The starting design is a 125-residue nanobody set against an NlpC/P60 family protein from Paraburkholderia sp. BL18I3N2, possibly a single domain of it. All structures here are modeled, and every effect on binding is a prediction drawn from them, not a measurement.

Target sequence: MIDRTRDAKDYGQSLMSAGFYEVNSAYLTKGDVVVIHPIANHPAGHMAMFDGQIWVSDFKQYHGFYPNQEYRTVQPPYKIYRHN

Starting nanobody: DVQLVESGGGLVQPGGSLRLSCAASGRTVSDYAMGWFRQAPGKEREFVVAINSLGLITDAVSLEGRFTISRDNAKNTVYLQINSLRPEDTAVYYCASTLRPGPYEIYGTSDAAYWGQGTLVTVSS

The predicted pose of the binder on its target:
Amino acid sequence: MIDRTRDAKDYGQSLMSAGFYEVNSAYLTKGDVVVIHPIANHPAGHMAMFDGQIWVSDFKQYHGFYPNQEYRTVQPPYKIYRHN
Amino acid sequence: DVQLVESGGGLVQPGGSLRLSCAASGRTVSDYAMGWFRQAPGKEREFVVAINSLGLITDAVSLEGRFTISRDNAKNTVYLQINSLRPEDTAVYYCASTLRPGPYEIYGTSDAAYWGQGTLVTVSS
Repeated sequence: MIDRTRDAKDYGQSLMSAGFYEVNSAYLTKGDVVVIHPIANHPAGHMAMFDGQIWVSDFKQYHGFYPNQEYRTVQPPYKIYRHN
Repeated sequence: DVQLVESGGGLVQPGGSLRLSCAASGRTVSDYAMGWFRQAPGKEREFVVAINSLGLITDAVSLEGRFTISRDNAKNTVYLQINSLRPEDTAVYYCASTLRPGPYEIYGTSDAAYWGQGTLVTVSS
């Protein structure tokens, strides 16, 4: 089943409804969630969680929250969310 | 070519503060992830703190926020502010940079391609 009704780009409102807030600090905390705008080849966008050491989505992201080189080149806008 | 030169190390009392500098040449510090590591006698080099091209900061949780990274893009220099110094902070401190420009993040030594010579910080009791 494809979760086409819950694109990563739209998850920010769901996160805030669940008690997350948008982070304005440069520092990361375990449990932080990044929501990344779509790019041409990835129209749903991307989402990952900081586990305290690295960003994790459906795979471990050893090079930061942009999940691959295409994202690192384009550098679409992003927001980070945190729940206390 | 790429060169990273640390300075500002020295002898300090416990509870004191130091600011280390890393002057870079051969690349623009704001385009790369830049980081600080340290190596105490008899120990492996360990990650302290880093800043990337997006301004995002990753730090080693065990250091309790006593280590602050900043950069001055006009001077092409990265700083490490060390506060509330303890004897266990005695180490050679190294500046490091990723191989490629872009929004990479530094989490450990495997993420660094270029290193400075190091500057010694000694905290005497």

Residues are numbered sequentially along each chain, not by an antibody scheme. The nanobody sits on the target through two loops. In CDR2, L54 and L56 lean on target F65, with L56 also reaching target L28. I57 lies against target A26 and Y27 and shares a backbone hydrogen bond with A26, while D59 rests on Y27.

In CDR3, P103 nestles against target Y66, R72 and Q75. Y104 contacts target H63 and R72 and hydrogen-bonds to Q69. E105 lies over target G64 and bonds to W55 and the backbone of F65, and Y107 covers target Q53 and I54.

Each round compares one nanobody substitution with the reference, the best design up to that point.

## Round 1: position 57

Changing I to H at position 57 is predicted to impair binding. Histidine keeps the backbone bond to target A26, still touches A26 and Y27, and even adds a hydrogen bond to Y27. That bond may not repay the cost of partly burying a more polar side chain.

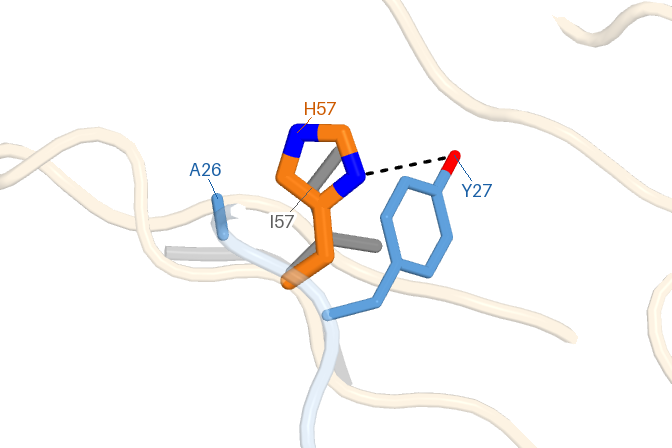
I to H at position 57 beside target A26 and Y27, with the old side chain in gray, the new in orange and target residues in blue. Only one of the repeated predictions is pictured each time, with dashes for its possible hydrogen bonds; the description keeps to bonds found in a majority of the models.

## Round 2: position 59

D to Y at position 59 brings a large predicted loss. Aspartate rests against target Y27, whereas the tyrosine variant cannot be placed reliably. A bulky ring may not fit here.

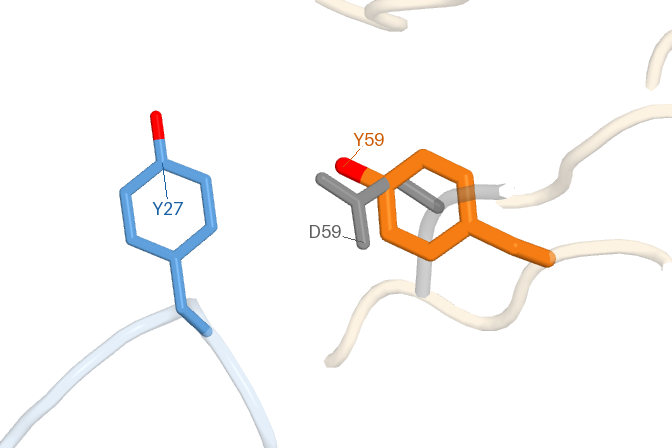
D to Y at position 59, with target Y27.

## Round 3: position 107

Y to N at position 107 is favored by the calculation. The ring's contacts with target Q53 and I54 give way to a hydrogen bond with the backbone of Q53, suggesting that a compact amide suits this loop's exposed main chain. Elsewhere, binder L56 gains contact with target I80, and binder E105 loses its bond to the target F65 backbone. The N107 design becomes the reference.

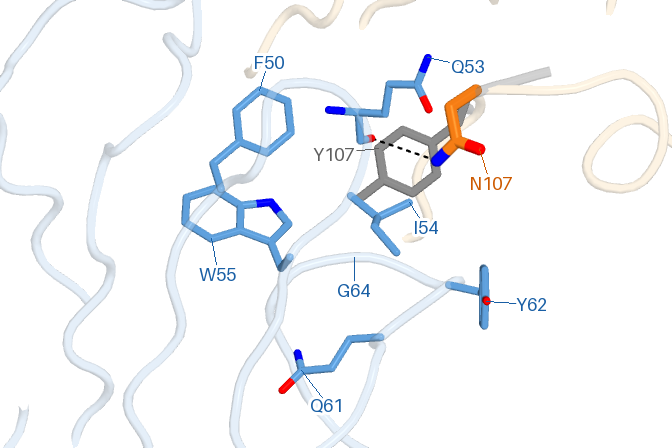
Y to N at position 107, among target residues including Q53, I54 and Y62.

## Round 4: position 108

G to D at position 108 leaves predicted binding essentially unchanged. Neither residue touches the target consistently, so the added charge appears to have no partner. The reference keeps G108.

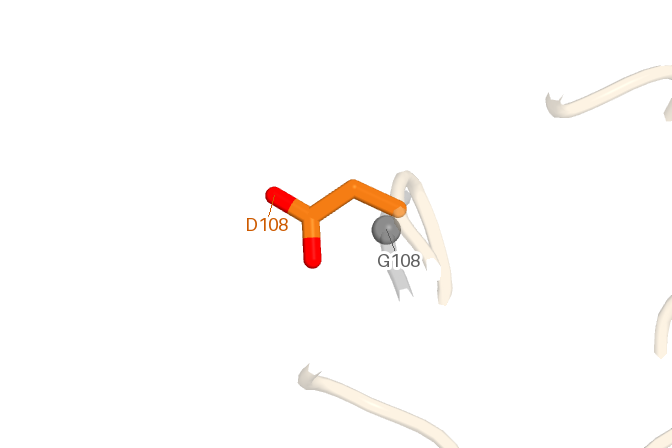
G to D at position 108, with no target residue near enough to be drawn.

## Round 5: position 56

With L to K at position 56, the nanobody is predicted to bind much worse. Leucine lies against target F65 and I80, and the lysine variant finds no dependable placement. These nonpolar neighbors would offer a charged amine little in exchange for the water it sheds.

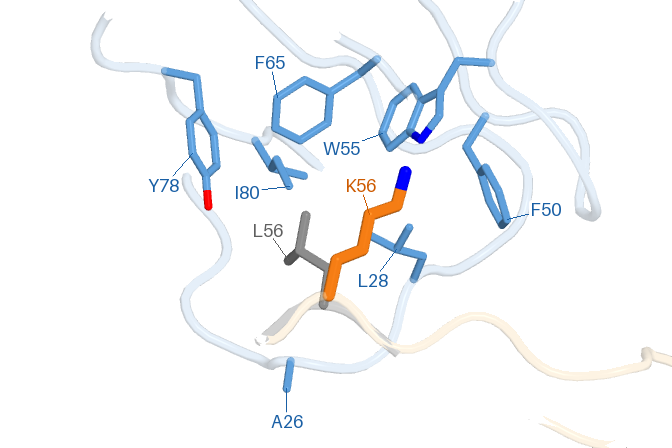
L to K at position 56, overlaid on the reference pose near target L28, F65, Y78 and I80.

## Round 6: position 57

I to A at position 57 is strongly disfavored by the calculation. The backbone bonds, which in the current reference reach both target A26 and L28, survive, as does contact with Y27. The packing against A26 disappears, implying that main-chain pairing needs support from the side chain.

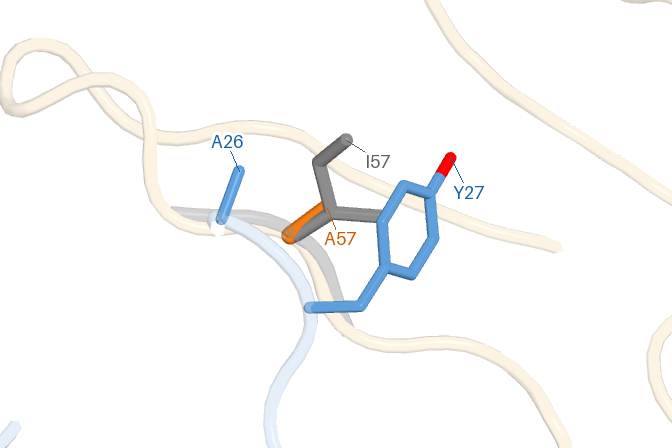
I to A at position 57, with target A26 and Y27.

## Round 7: position 55

G to R at position 55 is predicted to diminish binding sharply. Glycine only grazes target A26, and with arginine the model settles on no clear binding mode. Glycine may permit a backbone turn or a close approach that arginine cannot, although its slight contact does not establish this.

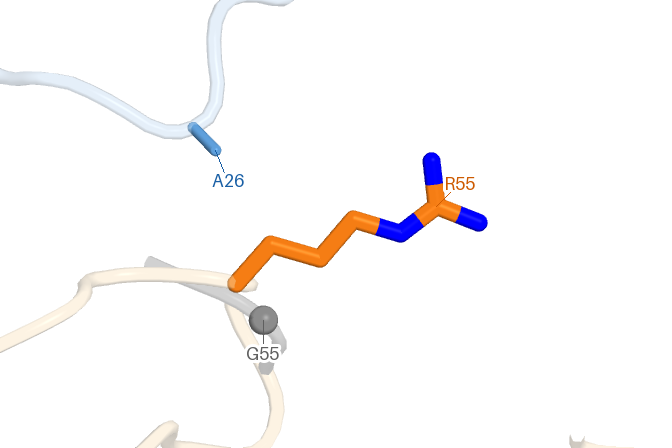
G to R at position 55, with target A26.

## Round 8: position 57

I to W at position 57 yields a predicted gain. Tryptophan retains the backbone bonds to target A26 and L28 and the packing against A26 and Y27. Around it, binder L56 gains target A26 and Y78, and binder D59 forms a hydrogen bond to target Y27, though binder E105 loses its bond to target W55. The broad indole may seat CDR2 more snugly. W57 joins N107 in the reference.

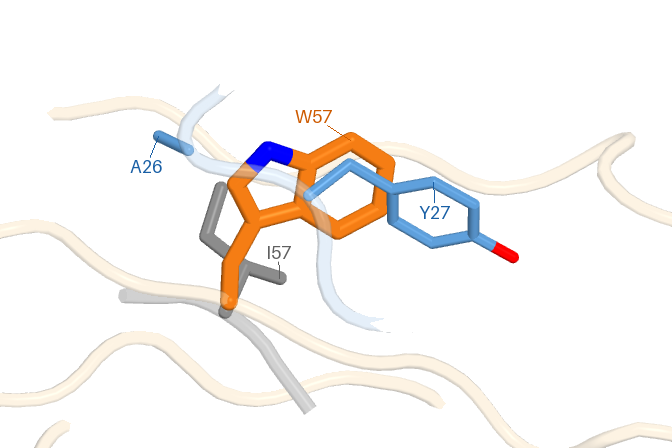
I to W at position 57, with target A26 and Y27.

## Round 9: position 54

L to I at position 54 is predicted to impair binding severely. Leucine fits against target F65 and Y78, but its isomer leaves the pose uncertain. Since the two are similar in size and hydrophobicity, branching next to the backbone is the likely difficulty.

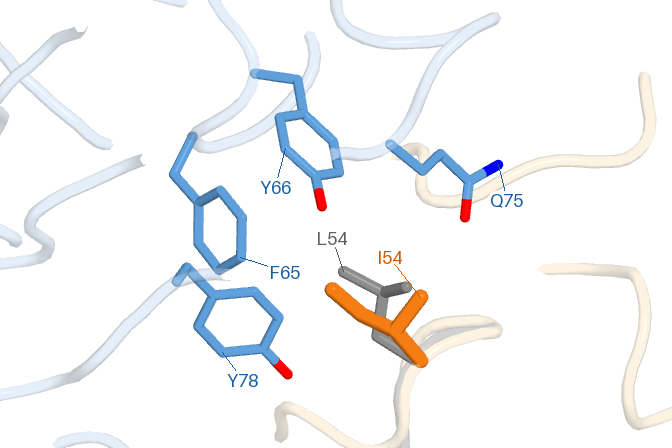
L to I at position 54, overlaid on the reference pose with target F65, Y66, Q75 and Y78.

## Round 10: position 59

The calculation is about neutral on D to S at position 59. Aspartate both touches and hydrogen-bonds to target Y27, while serine merely brushes it. That bond therefore seems dispensable, and avoiding bulk like the earlier tyrosine's may matter more. The reference keeps D59.

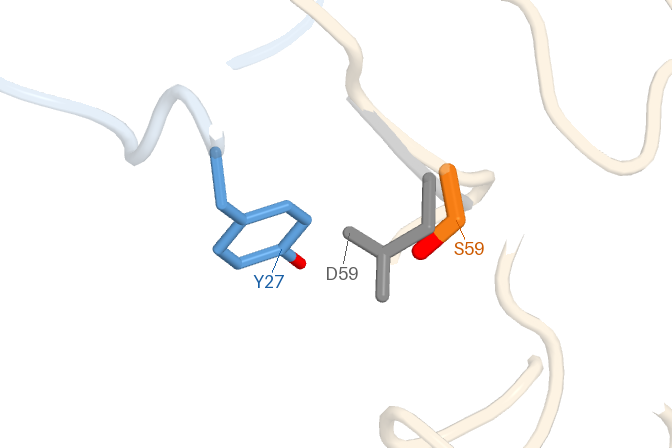
D to S at position 59, with target Y27.

## Round 11: position 103

P to K at position 103 gives a large predicted loss. Proline sits against target Y66, R72 and Q75, and the lysine variant has no trustworthy pose. Losing the rigid ring may loosen CDR3, and a positive charge near target R72 could add to the cost.

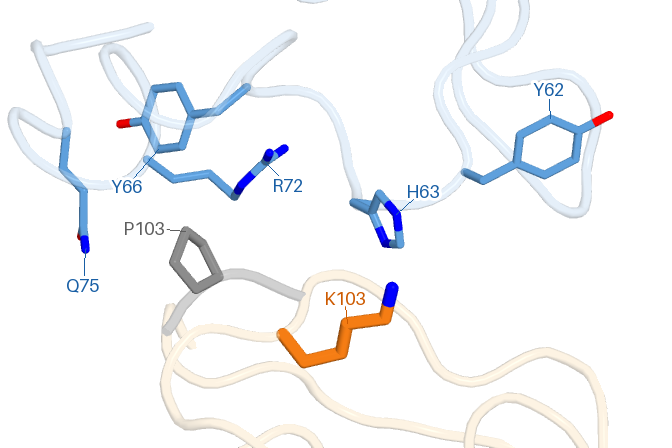
P to K at position 103, overlaid on the reference pose near target Y66, R72 and Q75.

## Round 12: position 57

W to F at position 57 is predicted to bind far worse. No reliable arrangement replaces tryptophan's contacts with target A26, Y27 and L28. Aromatic character alone seems insufficient, though the contacts do not explain why phenylalanine fares so poorly where isoleucine gives a defined interface.

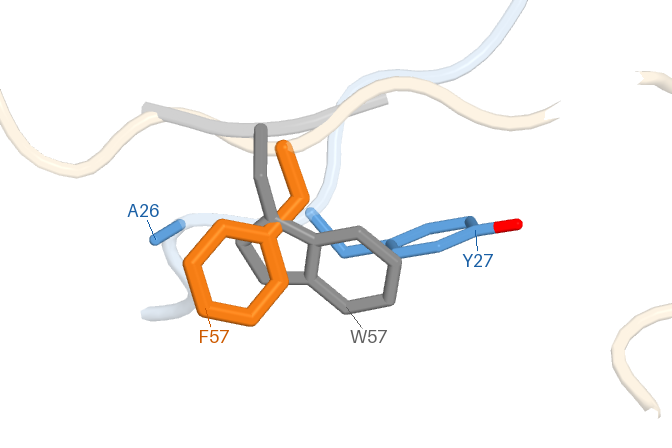
W to F at position 57, with target A26 and Y27.

## Round 13: position 57

The calculation strongly disfavors W to S at position 57. The variant cannot be positioned with confidence. Serine, like alanine, probably offers too little surface to cover target A26 and Y27 as tryptophan does.

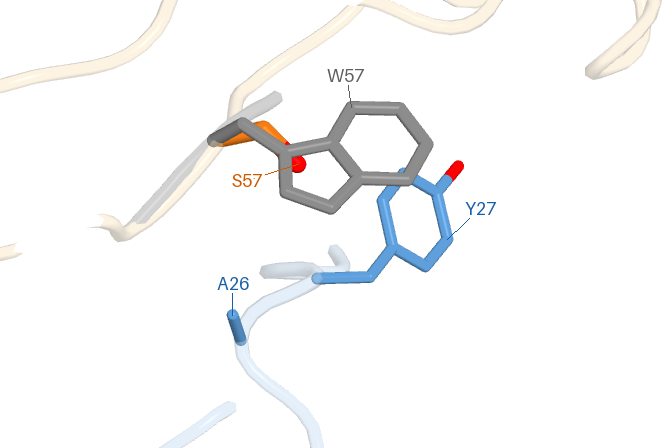
W to S at position 57, overlaid on the reference pose with target A26 and Y27.

## Round 14: position 103

P to Q at position 103 is predicted to diminish binding greatly. Proline's fit against target Y66, R72 and Q75 again gives way to an unresolved pose. Because glutamine is neutral, charge alone is unlikely to explain the lysine result, and both point toward proline's shape and rigidity.

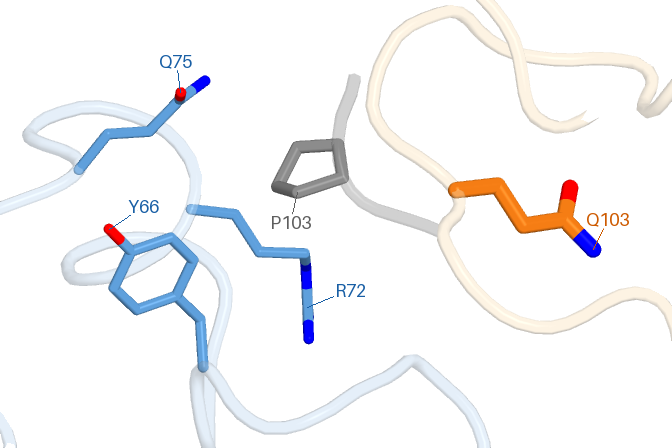
P to Q at position 103, overlaid on the reference pose with target Y66, R72 and Q75.

## Round 15: position 56

A large predicted loss follows L to F at position 56. Phenylalanine touches the same target residues as leucine: A26, L28, F65, Y78 and I80. The contacts thus leave the result unexplained, though a larger, flat ring may crowd this hydrophobic pocket.

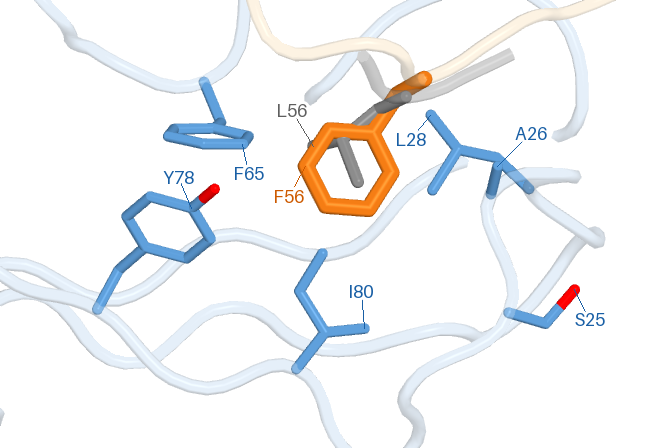
L to F at position 56, with target S25, A26, L28, F65, Y78 and I80.

## Round 16: position 56

L to I at position 56 is also heavily disfavored by the calculation. Isoleucine keeps target L28, F65 and Y78 but loses A26 and I80. Together with lysine and phenylalanine, this suggests that the pocket selects for leucine's shape as well as its nonpolar character.

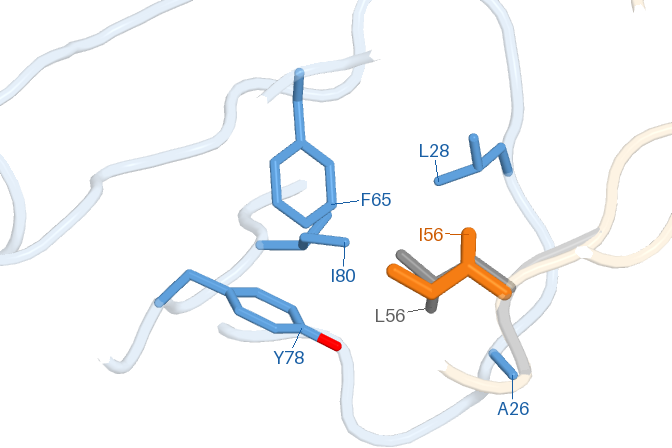
L to I at position 56, with target A26, L28, F65, Y78 and I80.

## Round 17: position 58

T to K at position 58 is predicted to improve binding. Lysine preserves threonine's contact with target F50 and adds a hydrogen bond to the backbone of target Q53. Its long chain plausibly lets it lie along the ring while its amine reaches a carbonyl.

CDR3 adjusts as well. Binder E105 recovers its bond to target W55, and binder N107 trades the target Q53 backbone for that of Y62 while gaining contact with I54. K58 is carried into the reference.

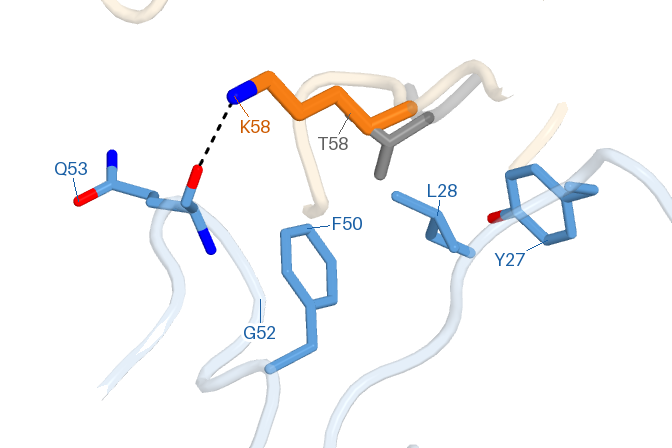
T to K at position 58, with target Y27, L28, F50, G52 and Q53.

## Round 18: position 105

E to N at position 105 is predicted to weaken binding greatly. Glutamate bonds to target W55 and lies over G64, whereas the asparagine variant lacks a convincing pose. The shorter, uncharged side chain may fall short of W55. That bond may not be the whole explanation, since the round 8 design is favored without it.

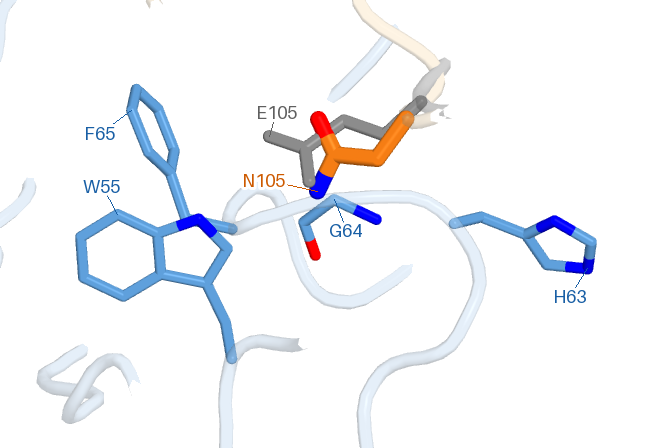
E to N at position 105, overlaid on the reference pose with target W55, H63, G64 and F65.

## The final design

The best design overall is the round 17 reference, which carries Y to N at position 107, I to W at position 57 and T to K at position 58. It is predicted to bind much better than the starting nanobody, and its interface is modeled with confidence.

Final nanobody: DVQLVESGGGLVQPGGSLRLSCAASGRTVSDYAMGWFRQAPGKEREFVVAINSLGLWKDAVSLEGRFTISRDNAKNTVYLQINSLRPEDTAVYYCASTLRPGPYEINGTSDAAYWGQGTLVTVSS

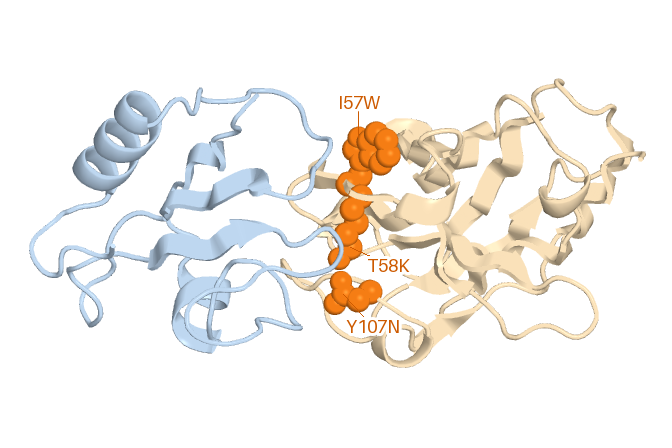
The whole final complex, with the target in pale blue, the nanobody in pale orange and side chains that differ from the start as orange spheres.

## What this target wants from a binder

In CDR2, the predictions favor leucines at 54 and 56 for the hydrophobic surface around target F65 and Y78, with glycine between them. Position 57 pairs its backbone with target A26 and L28 and does best with tryptophan against A26 and Y27. Lysine at 58 spans target F50 and the Q53 backbone, while 59 accepts a small polar residue, D or S.

In CDR3, they favor proline at 103 against target Y66, R72 and Q75, glutamate at 105 beside target W55, and a compact amide at 107 to bond with the target's backbone. Binder Y104 keeps its contacts with target H63, Q69 and R72 but is untested, and position 108 tolerates aspartate without benefit.

The predictions argue against charge or a ring at 56, bulky residues at 55 or 59, small residues at 57, and flexible chains at 103. Even conservative substitutions, such as isoleucine for either leucine or phenylalanine for W57, carry large predicted losses, so this target appears to reward exact shape more than general chemical resemblance.